Sequence changes in a three-helix minibinder against a predicted pPIWI-associating nuclease domain protein

The surface that the binder covers mixes acid with grease. Strands and loops bring several aspartates and glutamates together beside a tyrosine and a leucine, and a short helix near the chain's end adds two neighboring phenylalanines. The target is the predicted pPIWI-associating nuclease group 2 domain-containing protein from the Rhizobium/Agrobacterium group, and the sequence used may be one domain of it. The structures and binding effects described here were all computed; none was measured in a laboratory.

Target sequence: MNSSANRVTPDIFELNKFENPERKAEVIKAVGQYDFASDPNWSELDGLSERTEFDGLEAVPEGTFESGDGKFQVVATVYVKLNYGDGADSLSSSESFPAYVNGHFDQETVKIDSVDVDTSSFFE

Starting binder sequence: SRELIMRLIRIVVKEFMELMKSDLTEEEFEEEYEEILEQVEEEVDEFAEQDGSDETRSQMMKILVSIAEKFKRLNRRAFERRRRRRRRRRRQ

Predicted structure:
Amino acid sequence: MNSSANRVTPDIFELNKFENPERKAEVIKAVGQYDFASDPNWSELDGLSERTEFDGLEAVPEGTFESGDGKFQVVATVYVKLNYGDGADSLSSSESFPAYVNGHFDQETVKIDSVDVDTSSFFE
Amino acid sequence: SRELIMRLIRIVVKEFMELMKSDLTEEEFEEEYEEILEQVEEEVDEFAEQDGSDETRSQMMKILVSIAEKFKRLNRRAFERRRRRRRRRRRQ
């Protein structure tokens, strides 16, 4: 049942859009500043090479969505460098994978709650 | 070539990730681990006979063994966690 006093998020279609461009920009910025190398799911990328370097997490602006209860979901791309071997015999590969960021606003502060990655393309 | 090395890496990572998900004893893991390494060595040797130099063979083996060693370390940590749970029972 909707709270009648604070219905700012209408049905499903509007739950998929940011209405406030400043809040959207804050979410995109927070995603770009997120230290995924410290995330519990980092191991999914770290397991793909001997030494995996985190090169960045980047929101897809068209893939940013919010709900009326202050939560958001963001489609993103995670960039890594996969390193194999040492010294002159080393091999490196720059890779990117889809990522899915869930978070919420705590008052005016963006909080990232989880980041999931999809590494299936590595194994194709 | 780089493409062949990457293909072997992907296969090896997949094999070891599947092995890590298996509910194996430490001995069973070691047996499968060794079998995977033997298969990898055979594939590297096949490549070296057709197209590789000794240098390429050495590079491929160093990389692939290094990956395997990482998975062995990860499995040992998982096994130690299971042993700690078992020890919550008194043995004395």

On the target, the acidic residues of this surface include E44, D46, E50, D86, D89 and E124, and the greasy ones are L48, Y84, L91, F122 and F123. The binder is a 92-residue minibinder that faces this surface with its helices 1 and 3. The starting design, the first incumbent, had no placement on the target that the model held with confidence, so its individual contacts could not be read reliably.

The first variant was R2→G/I9→W/K70→P, with two swaps in helix 1 and one in helix 3. It was less likely to bind than the incumbent, by the model, and the starting sequence was retained. Neither the old side chains nor the new ones had a trustworthy position. Proline fits poorly inside a helix, which may have counted against P70, but three swaps made together cannot be told apart.

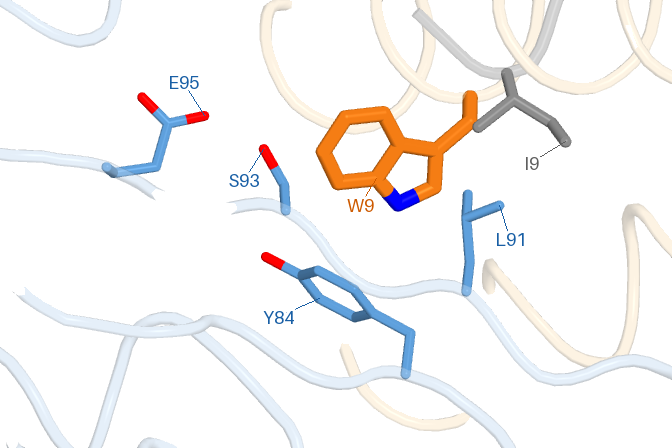
The I9→W swap, with W9 in orange, I9 in gray from the old binder laid onto the new pose, and target residues Y84, L91, S93 and E95 in blue. Dashes in these pictures mark polar contacts in a single prediction; a bond that most other predictions lack is treated as absent in the text.

The next variant, M6→N, replaced a methionine of helix 1 with asparagine. Its predicted effect was negative, and the incumbent kept M6. The model gave no dependable contact for either residue. One possible reason is that asparagine is shorter and more polar than methionine, and so less suited to greasy target residues such as Y84 and L91, which lay nearby in the uncertain model.

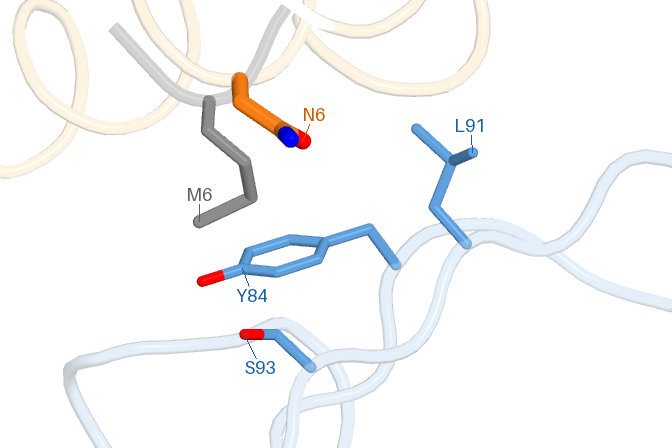
The M6→N swap near target residues Y84, L91 and S93.

R10→D reversed a charge in helix 1, putting an acid where the binder had a base. This variant underperformed the incumbent in silico, and R10 stayed. The placement was again too uncertain to name lost or gained contacts. Since the target surface is rich in acids, a negative side chain would be expected to meet more repulsion there than a positive one, and that may be the cause.

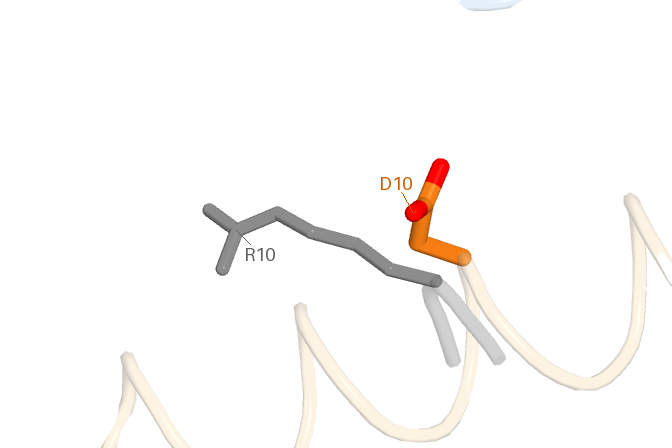
The R10→D swap, with the old binder laid onto the new pose and no target residue close enough to be drawn.

R10→S tested the same position with a small, neutral, polar residue. Predicted binding was about level with the incumbent's, and R10 was retained. No firm contact was available before or after. Serine removes the arginine's positive charge without adding a negative one, which may be why it was tolerated better than aspartate.

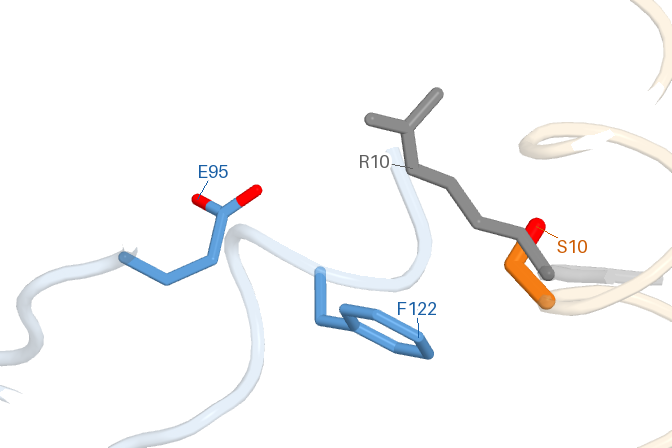
The R10→S swap near target residues E95 and F122.

M6→I/R10→S/S66→R combined two swaps in helix 1 with one in helix 3. The variant was expected to reduce affinity relative to the incumbent, and none of its swaps was carried forward. R10→S alone had made little difference, so the loss may lie with I6, R66 or the combination, but the trial does not separate them. With no reliable placement, the contacts do not settle the matter either.

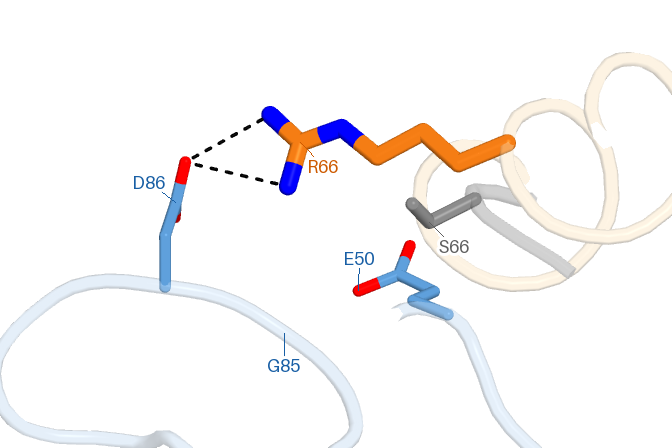
The S66→R swap near target residues E50, G85 and D86.

K62→F put a large aromatic ring in place of a charged lysine on helix 3. Predicted binding was weaker than the incumbent's, and K62 remained. The model had no secure contact for either side chain. It did, uncertainly, place this position near the target's D86 and D89, and a greasy ring is a poor chemical match for two acids, which may explain the loss.

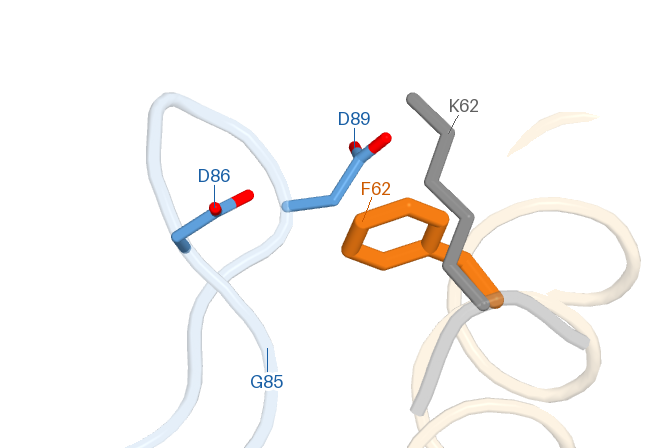
The K62→F swap near target residues G85, D86 and D89.

M6→V kept position 6 of helix 1 greasy but made the side chain shorter and branched. By the model, this variant was less likely to bind than the incumbent, so M6 stayed. Contacts could not be read with confidence on either side of the swap. Valine is greasy and asparagine is not, yet both scored below methionine; what they share is the lack of its long, flexible side chain, which may be what matters here.

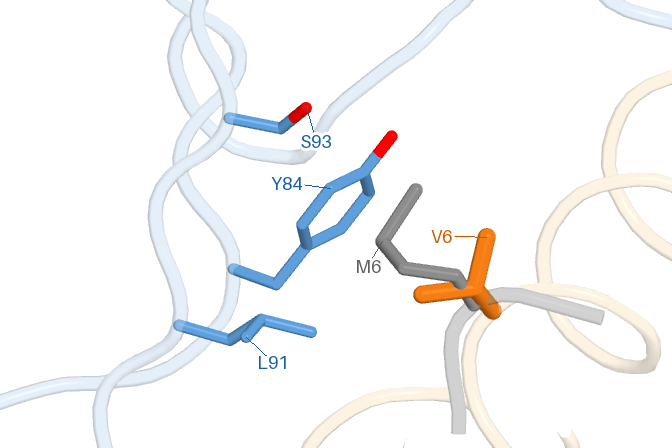
The M6→V swap near target residues Y84, L91 and S93.

K62→N returned to position 62 of helix 3 with a shorter, uncharged polar residue. This variant outperformed the incumbent in silico and replaced it, so N62 was carried forward. The contacts do not explain the gain. K62 had no reliable position to compare with, and N62 itself made no lasting contact with the target. A lysine might even have been expected to suit the acidic D89 nearby.

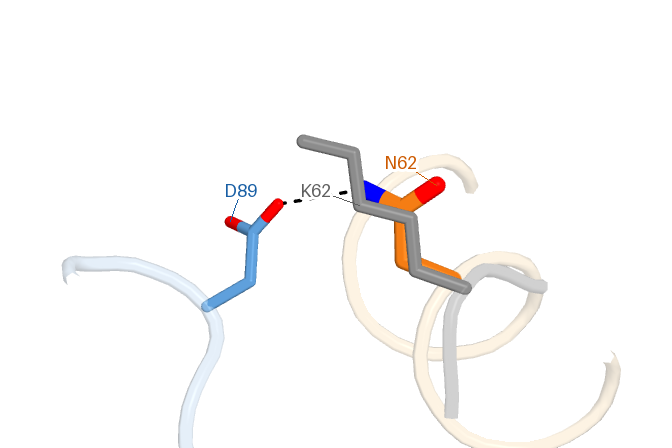
The K62→N swap near target residue D89.

R2→M/I9→Y/S66→A was built on the incumbent carrying N62. Its predicted effect was strongly negative, and the incumbent was unchanged. Contacts could now be read for the incumbent: R2 lay against the target's L91 and hydrogen-bonded to the backbone of S92, I9 rested on Y84, and S66 touched E50. In the variant, none of the three new side chains had a dependable position. Tyrosine is bulkier and more polar than isoleucine and may have fitted badly against Y84, though the three swaps cannot be judged separately.

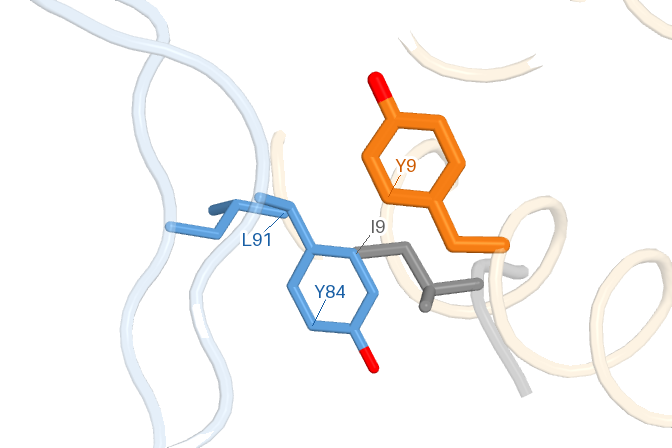
The I9→Y swap near target residues Y84 and L91.

R2→Q/M17→R/S66→G made two swaps in helix 1 and one in helix 3. Predicted binding was much stronger than the incumbent's, and Q2, R17 and G66 all joined N62 in the new incumbent. Q2 kept the contact with the target's L91 but lost the hydrogen bond to the backbone of S92. M17 had rested on L48 and F123; R17 stayed against F123, gave up L48 and formed a salt bridge with E44. G66 kept only a slight contact with E50, where S66 had a fuller one. The new pairing of opposite charges at E44 is a plausible source of the gain, but the three swaps arrived together and none can be credited alone.

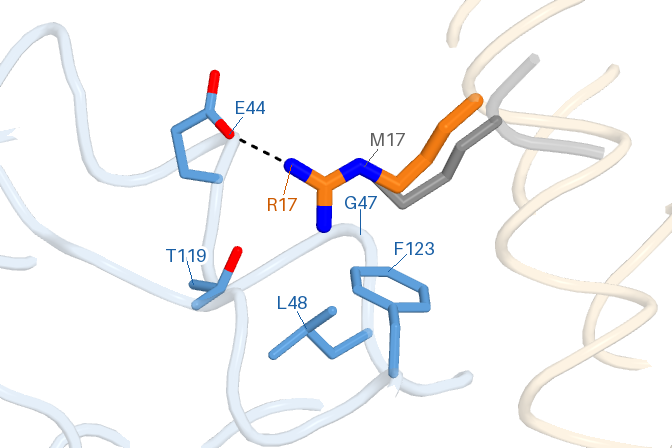
The M17→R swap near target residues E44, G47, L48, T119 and F123.

V13→P changed a valine in the middle of helix 1. The variant was far less likely to bind, by the model, and V13 was kept. In the incumbent, V13 sat against three greasy target residues, L48, F122 and F123. With P13 the model no longer held a confident placement, so that contact could not be relied on. Proline disfavors the interior of a helix, and a disturbed helix 1 is the likely reason.

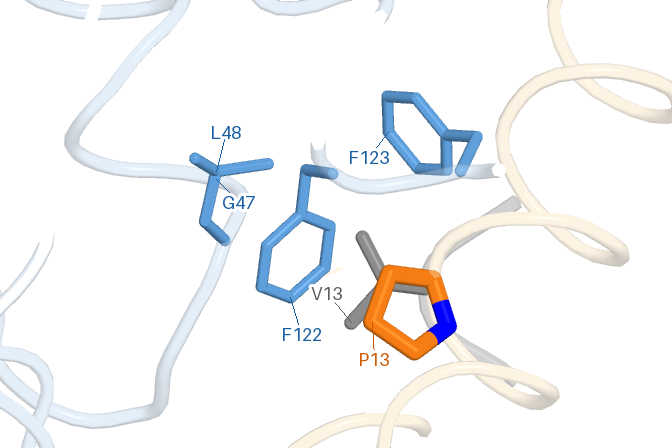
The V13→P swap near target residues G47, L48, F122 and F123.

I67→L exchanged two greasy residues of equal size but different branching in helix 3. The swap was expected to enhance affinity over the incumbent, and L67 was carried forward. I67 had touched the target's Y84; L67 kept that contact and reached S49 as well. Because this was a single swap, the predicted gain belongs to it, and the wider contact of the differently shaped side chain may account for it.

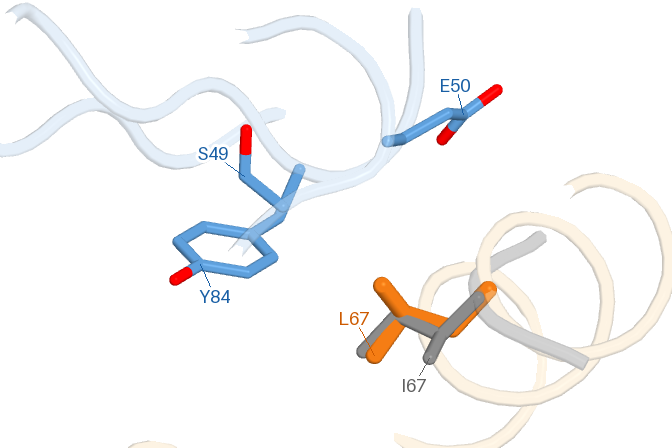
The I67→L swap near target residues S49, E50 and Y84.

F71→Y added a hydroxyl group to an aromatic ring in helix 3. The predicted effect was close to neutral, and the incumbent kept F71. F71 had only grazed the target's G47, whereas Y71 lay more firmly against it and hydrogen-bonded to its backbone. Elsewhere, the backbone of L67 gained a hydrogen bond to E50, and K70 came into contact with D46. These additions look favorable, yet the prediction did not improve, and the contacts do not show why.

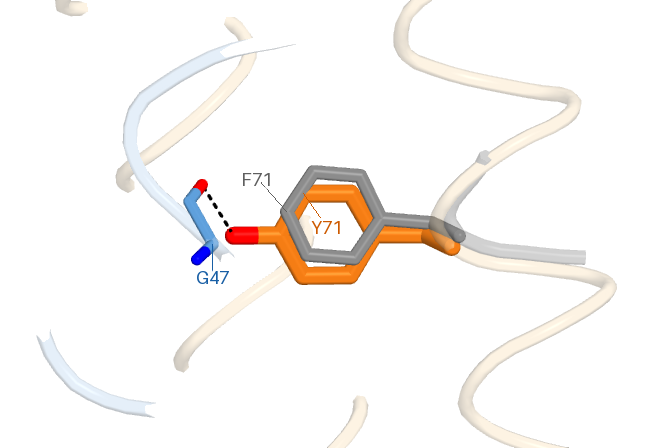
The F71→Y swap near target residue G47.

D54→E/S58→K/Q59→L altered three positions in helix 3. The variant ran level with the incumbent in predicted binding, and none of the swaps was adopted. Position 54 had no lasting contact with the target before or after, and position 58 only brushed D89 in both cases. Q59 had rested on D89 and hydrogen-bonded to its backbone; L59 lost that bond but touched S90 as well as D89. N62 gained a hydrogen bond to the backbone of D89, while R17 lost its own to the backbone of E44. The polar bond lost by position 59 and the one gained by N62 may roughly have offset each other.

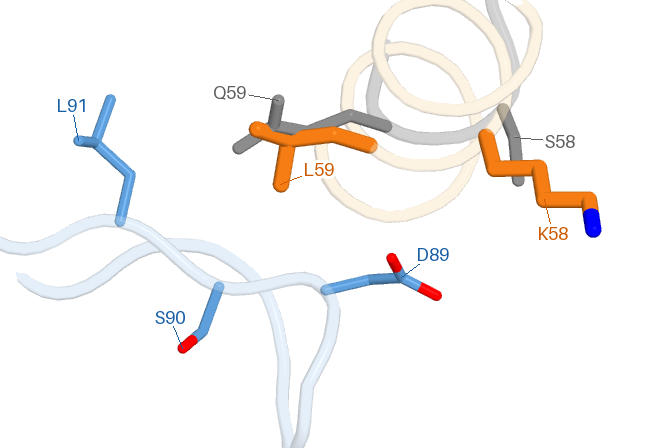
The S58→K and Q59→L swaps near target residues D89, S90 and L91.

V13→A trimmed the valine of helix 1 to a smaller side chain. Predicted binding was weaker than the incumbent's, and V13 remained. V13 had lain against the target's L48, F122 and F123; A13 made only light contact with the two phenylalanines and none with L48. R10 also lost a hydrogen bond to the backbone of F122, and R17 lost one to the backbone of E44. New contacts by I5 with L91, and by M6 with Y84 and S93, did not make up the difference. Alanine is probably too small to fill the greasy space that valine occupied.

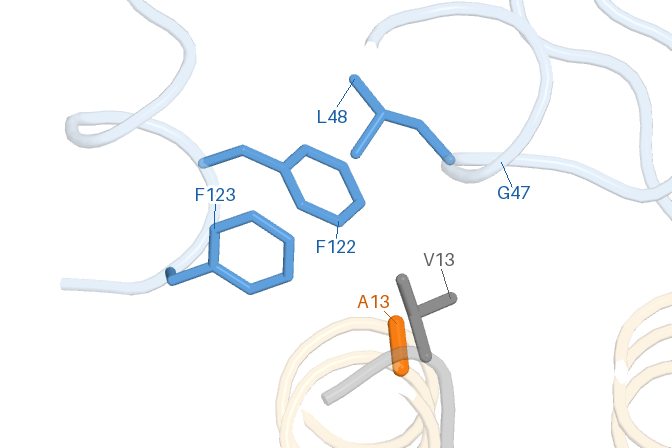
The V13→A swap near target residues G47, L48, F122 and F123.

A78→R placed a large positive residue further along helix 3. It left the predicted binding essentially unchanged, and A78 was retained. Neither side chain had a lasting contact with the target, which fits the flat result. R17 again lost its hydrogen bond to the backbone of E44, suggesting that this one bond carries little weight in the prediction.

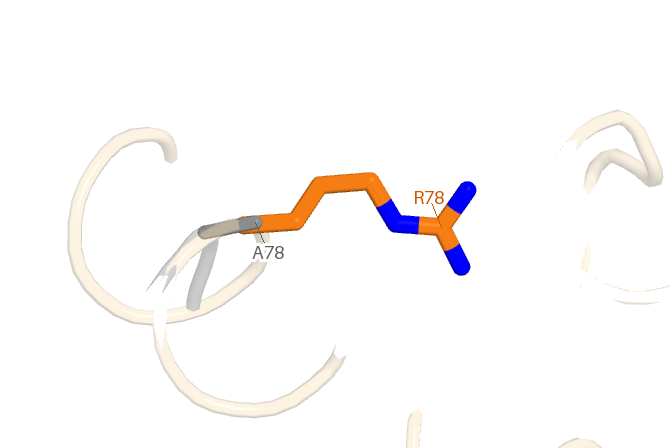
The A78→R swap, with no target residue close enough to be drawn.

K70→R exchanged one positive residue of helix 3 for another. The variant underperformed the incumbent in silico, and K70 was kept. K70 had formed a salt bridge with the target's D46, rested on E50, and hydrogen-bonded to the backbones of D46, S49 and E50. R70 preserved the salt bridge, the contact with E50 and the bond to the backbone of D46, but lost the bonds to S49 and E50. M6 gained a contact with Y84. Charge was unchanged, so the lost hydrogen bonds are the likelier reason for the decline.

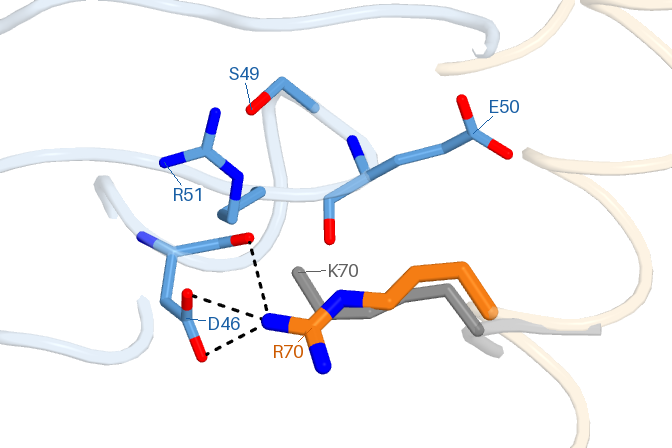
The K70→R swap near target residues D46, S49, E50 and R51.

The best design overall was therefore the incumbent carrying Q2, R17, N62, G66 and L67. The model expected it to bind far better than the starting sequence, and it placed the interface with confidence.

Final binder sequence: SQELIMRLIRIVVKEFRELMKSDLTEEEFEEEYEEILEQVEEEVDEFAEQDGSDETRSQMMNILVGLAEKFKRLNRRAFERRRRRRRRRRRQ

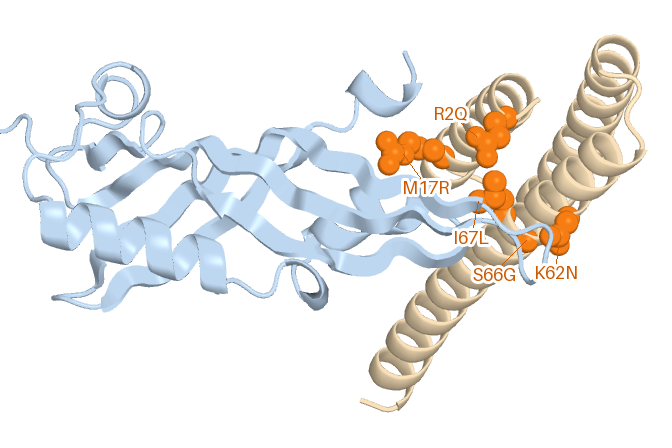
The whole final complex, with the target in pale blue, the binder in pale orange, and the side chains that differ from the start shown as orange spheres.

For this target, the predictions favor a binder that sets greasy side chains against its greasy residues and positive ones against its acids. In helix 1, position 13 needs a side chain of about valine's size against L48, F122 and F123; alanine was too small, and proline was worse still. I9 lies against Y84, and the larger aromatics tried there appeared only in losing combinations. M6 was not improved by asparagine or valine, nor by isoleucine in company with other swaps.

R17, paired with E44 and resting on F123, looks valuable, although it arrived together with Q2 and G66. Other residues at positions 2 and 66 fared poorly, but always alongside further swaps, so the preference for glutamine and glycine remains tentative. R10 rests on F122 and bonds to its backbone in the final model; serine was tolerated there while the placement was still uncertain, but aspartate was not.

In helix 3, position 67 favors leucine against S49 and Y84, and I63, which was never varied, sits between Y84 and L91. Position 70 favors lysine over arginine, because lysine reached more of the backbone around D46, S49 and E50. Position 62 favors asparagine over lysine or phenylalanine, for reasons the contacts leave open. Positions 71 and 78 accepted the single swaps tried without a clear change, as did 54, 58 and 59 when altered together.

The things to avoid, as far as the predictions go, are proline within helix 1, an acid at position 10, and a shrunken side chain at position 13. An added contact is no guarantee either, since the extra bonds made by Y71 brought no predicted gain.